# Nanobody substitutions against Vibrio vulnificus YebE

Target, protein YebE from Vibrio vulnificus: MAYKVYNDWQGTQPNTGVTEAYNPQDNHHSVLIIKAMIAMAKADGHIDQQEMAQIEQALSEMNADEQVRQLVQQELQKPLDPTDIAKLATSPQQASEIYLASLIIADEQSFMEKAYLQELAKQLQLAPEVIEQLEQQLR

Starting nanobody (VHH), numbered sequentially along the chain: QVQLVESGGGLVQAGDSLRLSCAASGRTFILLGMGWFRQAPGKERERVASIRVRSGSTDYADSVKGRFTISRDNAKRTLYLQMNTLKPEDTAVYYCAARSIYLYEYWGQGTQVTVSS

All structures and binding outcomes here were computed, and none was measured.

Mutant 1. I101F with Y104L, both in CDR3, made predicted binding much weaker. The nanobody's Ile101 had rested against the target's helical residues Ile33 and Leu100, while its Tyr104 had no consistent partner. The mutant could not be placed reliably on the target. A phenyl ring may have been too bulky for that hydrophobic spot, though the two effects could not be separated.

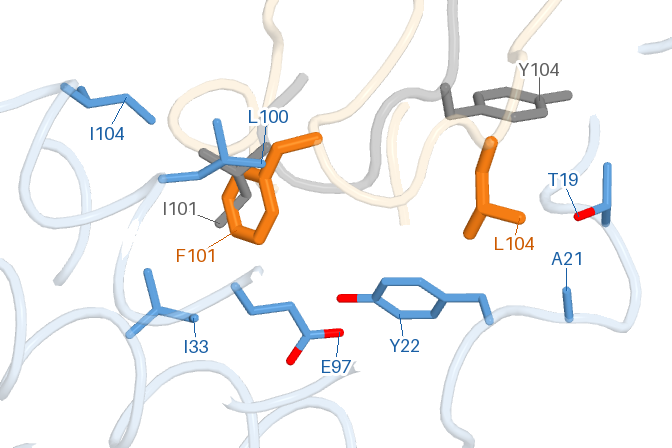
I101F and Y104L near target Ile33, Leu100 and Ile104, with old side chains in gray, new ones in orange and target residues in blue. Each close-up shows one of several predicted models, with close polar atoms joined by dashes; the text goes by what most predictions agree on, which may be fewer bonds.

Mutant 2. L32I in CDR1 and R54K in CDR2 were predicted to improve binding. Ile32 kept the leucine's contacts with target Ile104 and Leu138 and exchanged Leu100 for Gln137. Arg54 had hydrogen-bonded to the backbone of target Leu103, and Lys54 also reached that of Ile104 and Ala106. A lysine's amino group suits clustered carbonyls at the end of a helix, which may have helped. Both substitutions were carried into the current lead.

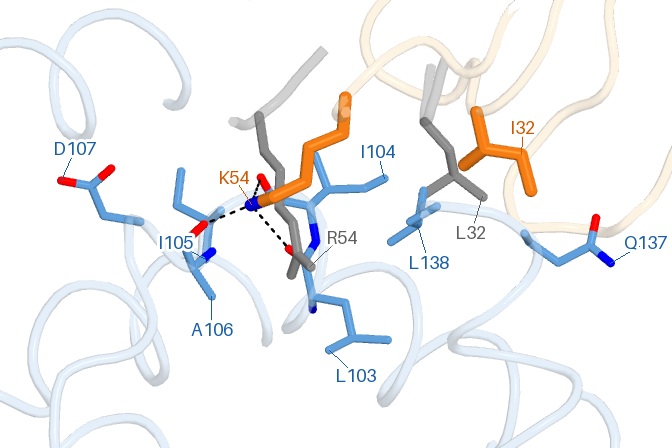
R54K and L32I beside target Leu103, Ile104, Ala106, Gln137 and Leu138.

Mutant 3. R99K and E105D in CDR3 left predicted binding about the same. Lys99 still lay against target Trp9 but lacked the arginine's hydrogen bonds to Gln137 and the backbone of Asn7 and Asp8. Asp105 only grazed target Gln10, whereas the glutamate had bonded to its backbone and touched Trp9. With both charges preserved, those contacts appeared dispensable. The current lead was kept.

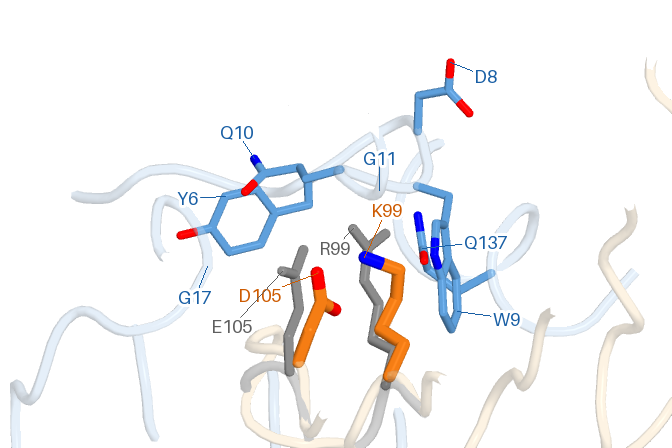
R99K and E105D near target Asp8, Trp9, Gln10 and Gln137.

Mutant 4. With S55L in CDR2 and R99L in CDR3, the nanobody was far less likely to bind, by the model. Leu55 lay against target Leu138 and Arg139 but could not reproduce the serine's hydrogen bonds to their backbone. Leu99 retained only the contact with target Trp9. Since lysine had lost the same bonds at position 99 without evident cost, the missing positive charge or the change at 55 seemed a likelier cause.

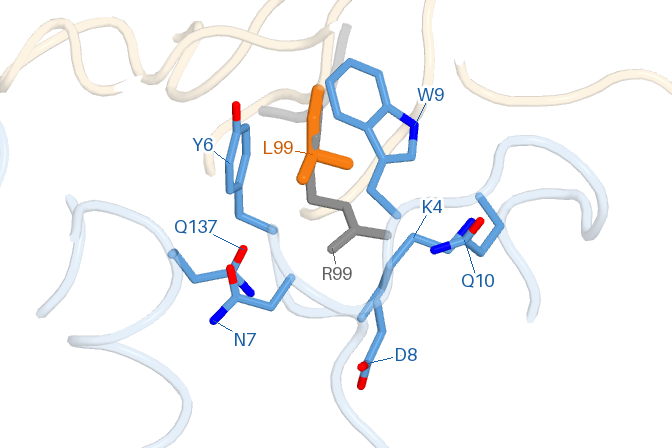
R99L near target Asn7, Asp8, Trp9 and Gln137.

Mutant 5. F29W and I32N in CDR1 were predicted to impair binding severely. Phe29 had sat against target Ile33, Ala58 and Glu61, and Ile32 against target Ile104, Gln137 and Leu138. No dependable complex emerged for the mutant. The larger indole may have crowded the first site, and a polar amide was probably a poor match for the second. Neither substitution was retained.

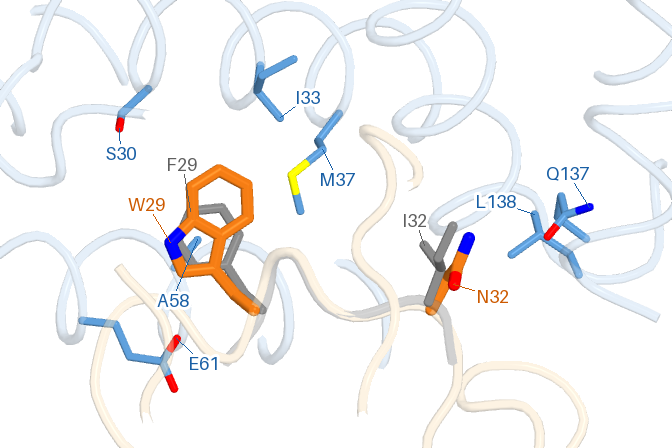
F29W and I32N among target Ile33, Ala58, Glu61, Gln137 and Leu138.

Mutant 6. After Y104W and E105R in CDR3, predicted binding was far weaker. Tyr104 had only brushed target Thr16, while Glu105 had touched target Trp9 and bonded to the backbone of Gln10. The model found no convincing placement for the mutant, so the cause stayed uncertain. Added bulk or the reversed charge may have disturbed how CDR3 met this target loop.

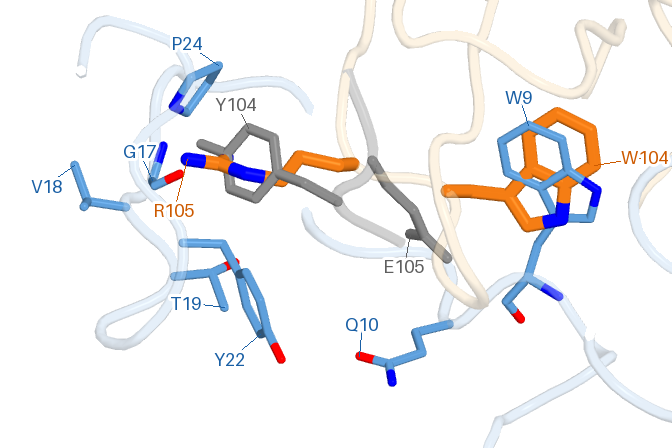
Y104W and E105R, laid onto the earlier design's pose, near target Trp9, Gln10, Val18 and Tyr22.

Mutant 7. R52I in CDR2 together with E105D in CDR3 gave stronger predicted binding. Ile52 still lay against target Leu138 and Arg139, although the arginine's bonds to the backbone of Gln136 and Arg139 were gone. Asp105 hydrogen-bonded to target Trp9 in place of Gln10. Isoleucine may have suited the neighbouring leucine while removing a positive charge beside Arg139. E105D had already appeared in a neutral pair, which hinted at R52I without isolating it. This mutant became the current lead.

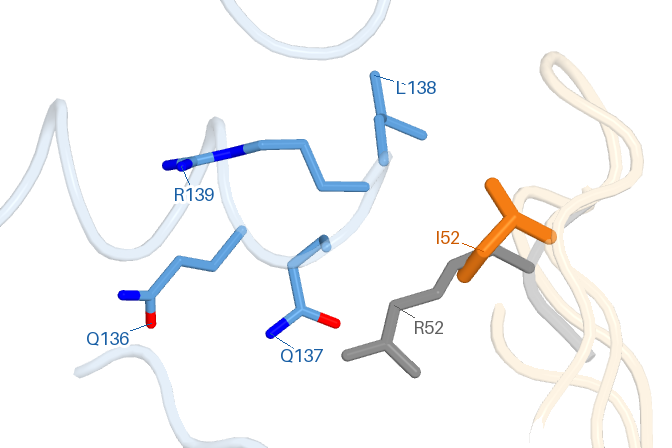
R52I beside target Gln136, Gln137, Leu138 and Arg139.

Mutant 8. Y102E and L103F in CDR3 weakened predicted binding sharply. Tyr102 had lain against target Pro24, His29, Ile33 and Glu97, and the nanobody's Leu103 against target Val5, Leu100 and Gln137. Both replacements made only glancing contacts. The nanobody shifted, with its Phe37 and Arg99 leaving target Trp9 and its Ile101 leaving target Ile33. Repulsion from Glu97 or the bulk of the new ring could have displaced the loop.

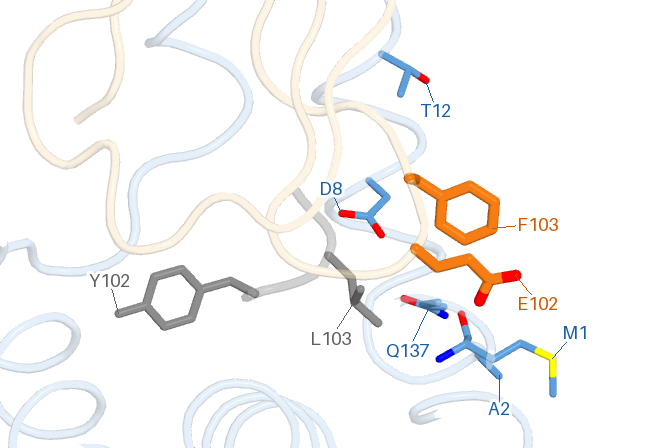
Y102E and L103F, with the old binder laid onto the new pose, near target Met1, Thr12 and Gln137.

Mutant 9. S57N in CDR2 and Y102S in CDR3 made the nanobody more likely to bind, by the model. Ser57 had no regular partner, and Asn57 merely brushed target Arg139. Ser102 gave up most of the tyrosine's packing but hydrogen-bonded to target Glu97. A small, neutral hydroxyl next to that carboxylate was a plausible source of the gain, although it was not tested alone. Both substitutions joined the current lead.

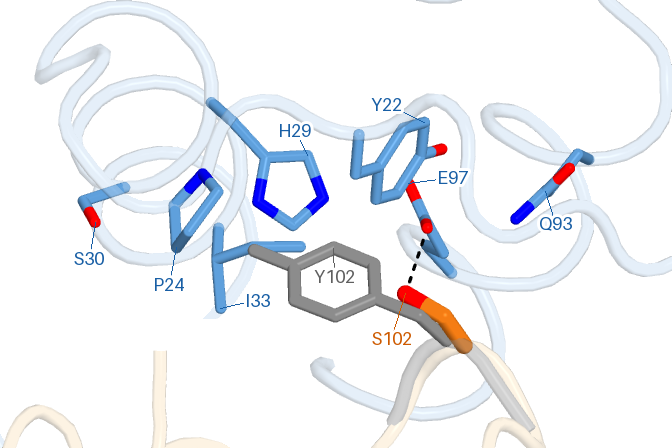
Y102S near target Pro24, His29, Ile33 and Glu97.

Mutant 10. Combining F29L in CDR1 with R99L in CDR3 was predicted to impair binding greatly. Phe29 had nestled among target Ser30, Ile33, Ala58 and Glu61, but Leu29 met Tyr22 instead as the nanobody moved. The neighbouring Thr28 lost its bonds to target Glu61. Leu99 kept target Trp9 and lost Gln137. Leucine may have filled the phenylalanine's site poorly, though R99L had also featured in an earlier large loss.

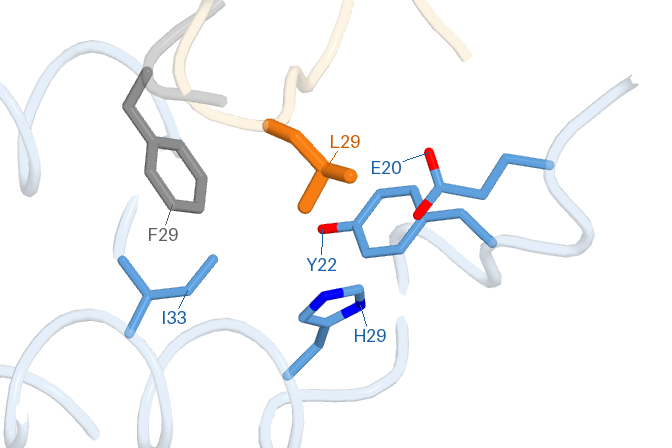
F29L, with the old binder laid onto the new pose, near target Tyr22, His29 and Ile33.

Mutant 11. Predicted binding was essentially unchanged by T28Y in CDR1 and D105E in CDR3. Tyr28 lost the threonine's hydrogen bonds to target Glu61, and the nanobody's Arg27 left target Asn27, Ser30 and Met62 as the binding position shifted. Asp105 had by then only skimmed target Gln13, whereas Glu105 regained Trp9 and the Gln10 backbone. Gains in one loop may have offset losses in the other. The current lead stayed as it was.

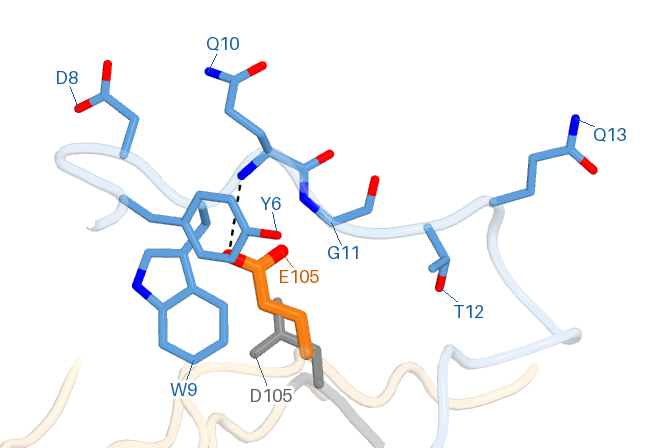
D105E near target Trp9, Gln10 and Gln13.

Mutant 12. I32V in CDR1 plus S102D in CDR3 produced much weaker predicted binding. The smaller Val32 touched target Leu100 and Leu138 but no longer Ile104 or Gln137. Asp102 replaced the serine's hydrogen bond to target Glu97 with a negative charge close to that carboxylate. Repulsion would fit the earlier result with glutamate at this position, though thinner packing at 32 may have contributed.

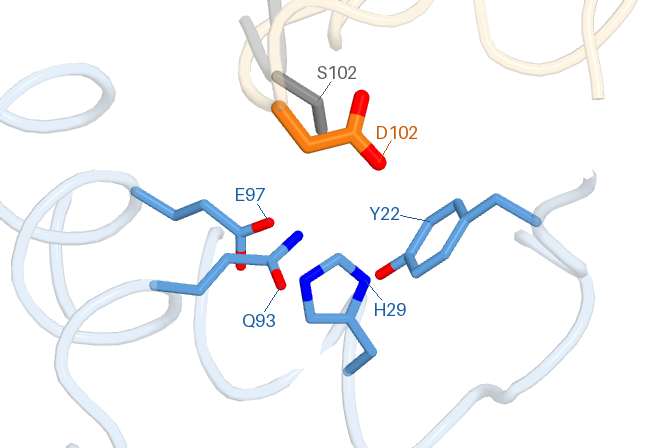
S102D near target Tyr22, His29, Gln93 and Glu97.

Mutant 13. The CDR3 pair R99D and L103Q left the nanobody much less likely to bind, by the model. Asp99 lost target Trp9 and barely reached Lys4 and Gln137. The nanobody's Leu103 had packed against target Gln137, and Gln103 hydrogen-bonded to it while touching Tyr3 and Lys4. The whole nanobody moved, pulling Thr28 off target Glu61 and Phe29 off target Ile33. Reversing the charge at 99 or making 103 polar may have unseated CDR3.

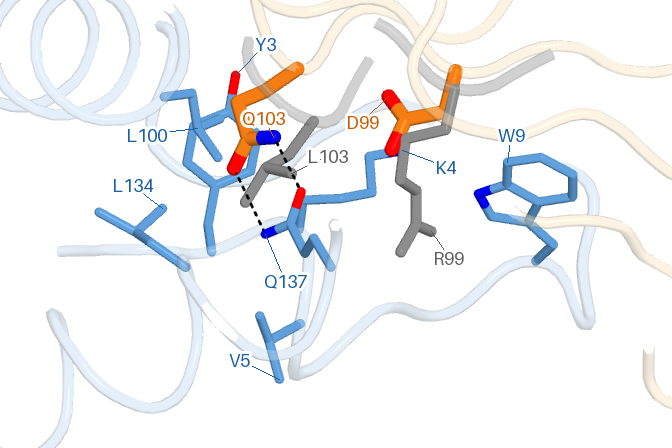
L103Q and R99D near target Tyr3, Lys4, Trp9 and Gln137.

Mutant 14. For I101Y with L103R, both in CDR3, predicted binding fell steeply. Ile101 had fitted among target Ile33, Glu97, Leu100, Ala101 and Ile104. Tyr101 kept only Leu100 of these and lay toward Gln133, Leu134 and Gln137. Arg103 found no stable partner, and the shifted nanobody's Phe37, Ala97 and Arg99 all lost target Trp9. As with phenylalanine, a ring at 101 may have been too large for the site.

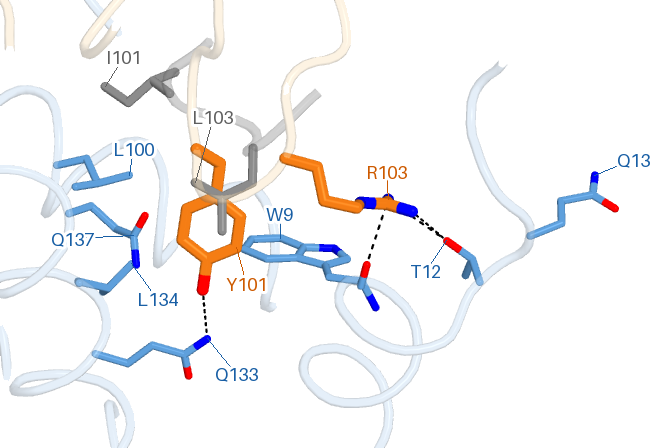
I101Y and L103R, with the old binder laid onto the new pose, near target Trp9, Leu100, Gln133 and Gln137.

Mutant 15. R99F and I101Y in CDR3 were predicted to impair binding heavily. They removed the arginine that touched target Trp9 and Gln137 and the isoleucine seated against the target's helices. The model could not settle on a complex, leaving no new contacts to interpret. The result was consistent with a preference for a positive charge at 99 and a compact side chain at 101.

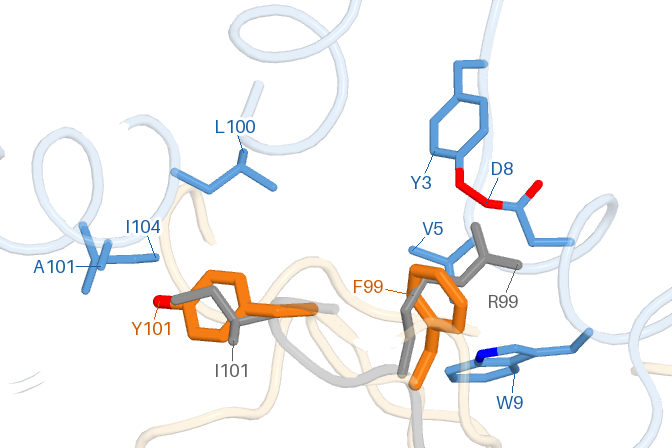
I101Y and R99F near target Trp9, Leu100, Ala101 and Ile104.

Mutant 16. With R99T and Y104S in CDR3, predicted binding was again far weaker. Thr99 lost target Trp9 and Gln137 and only grazed Met1. Tyr104 had come to rest on target Val18 and Glu20 in the current lead, but Ser104 made no lasting contact. The nanobody shifted, and its Arg27 left target Ser30 and Met62. Both small side chains probably fell short of the target loop that their predecessors had reached.

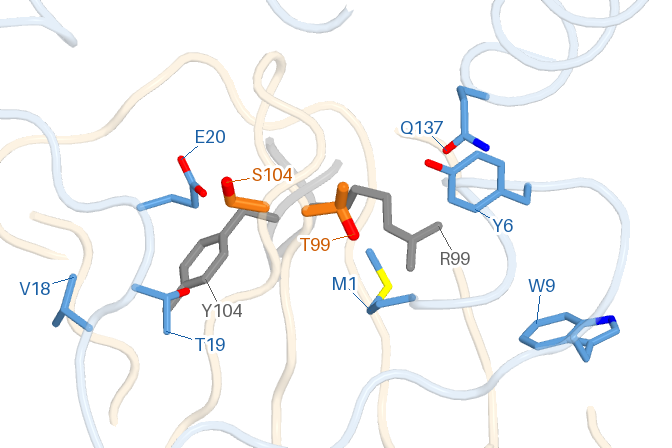
Y104S and R99T near target Met1, Trp9, Val18, Glu20 and Gln137.

Mutant 17. S55R in CDR2 and I101P in CDR3 made binding far less likely, by the model. Arg55, like the serine before it, made only slight contact with the target. Pro101 kept target Glu97 and Leu100 but lost Ile33, Ala101 and Ile104. The nanobody's Ser102 also lost its bond to target Glu97, and its Arg99 the bond to target Gln137. Proline may have underfilled the site and altered the loop's backbone. Neither substitution was kept.

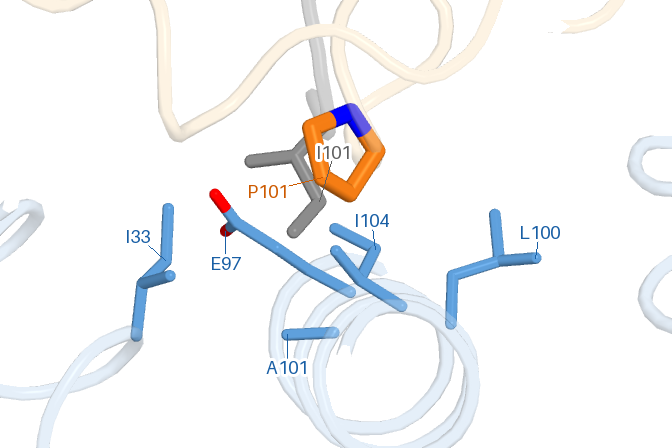
I101P among target Ile33, Glu97, Leu100, Ala101 and Ile104.

The best design overall was mutant 9, which carried L32I, R52I, R54K, S57N, Y102S and E105D. Its predicted binding was far stronger than that of the starting nanobody, and its interface was modelled with confidence.

Final sequence: QVQLVESGGGLVQAGDSLRLSCAASGRTFILIGMGWFRQAPGKERERVASIIVKSGNTDYADSVKGRFTISRDNAKRTLYLQMNTLKPEDTAVYYCAARSISLYDYWGQGTQVTVSS

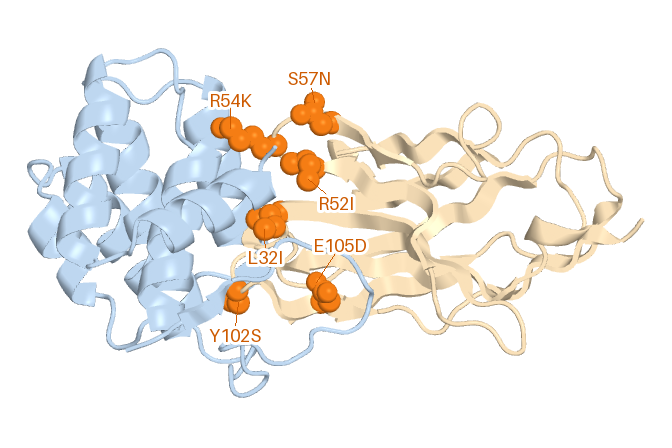
The whole final complex, with the target in pale blue, the nanobody in pale orange and the side chains that differ from the start as orange spheres.

Because substitutions always came in pairs, the preferences at single positions remained inferences. The predictions favored closely fitting hydrophobic side chains against the target's helices: the nanobody's Phe29 at target Ile33 and Ala58, its Ile32 at target Ile104 and Leu138, and its Ile101 at target Ile33, Leu100, Ala101 and Ile104. Every mutant with a larger, smaller or polar residue at these positions had much weaker predicted binding.

Around that core, the model favored the nanobody's Lys54 at the backbone of target Ile104 and Ala106, its Ile52 at target Leu138, and a small neutral hydrogen-bond donor at 102 facing target Glu97. It also preferred a long, positively charged residue at nanobody position 99, which covered target Trp9 along with Phe37 and Ala97. The nanobody's Arg27, Thr28 and Arg77 supplied polar contacts around target Ser30 and Glu61, though position 28 accepted tyrosine in one pairing, and either acid served at 105.

The predictions argued against an acid at nanobody position 102, rings or proline at 101, loss of the positive charge at 99, and arginine at 105. They also favored leaving the nanobody's Ser55, Leu103 and Tyr104 in place, since their replacements appeared only in mutants with large predicted losses.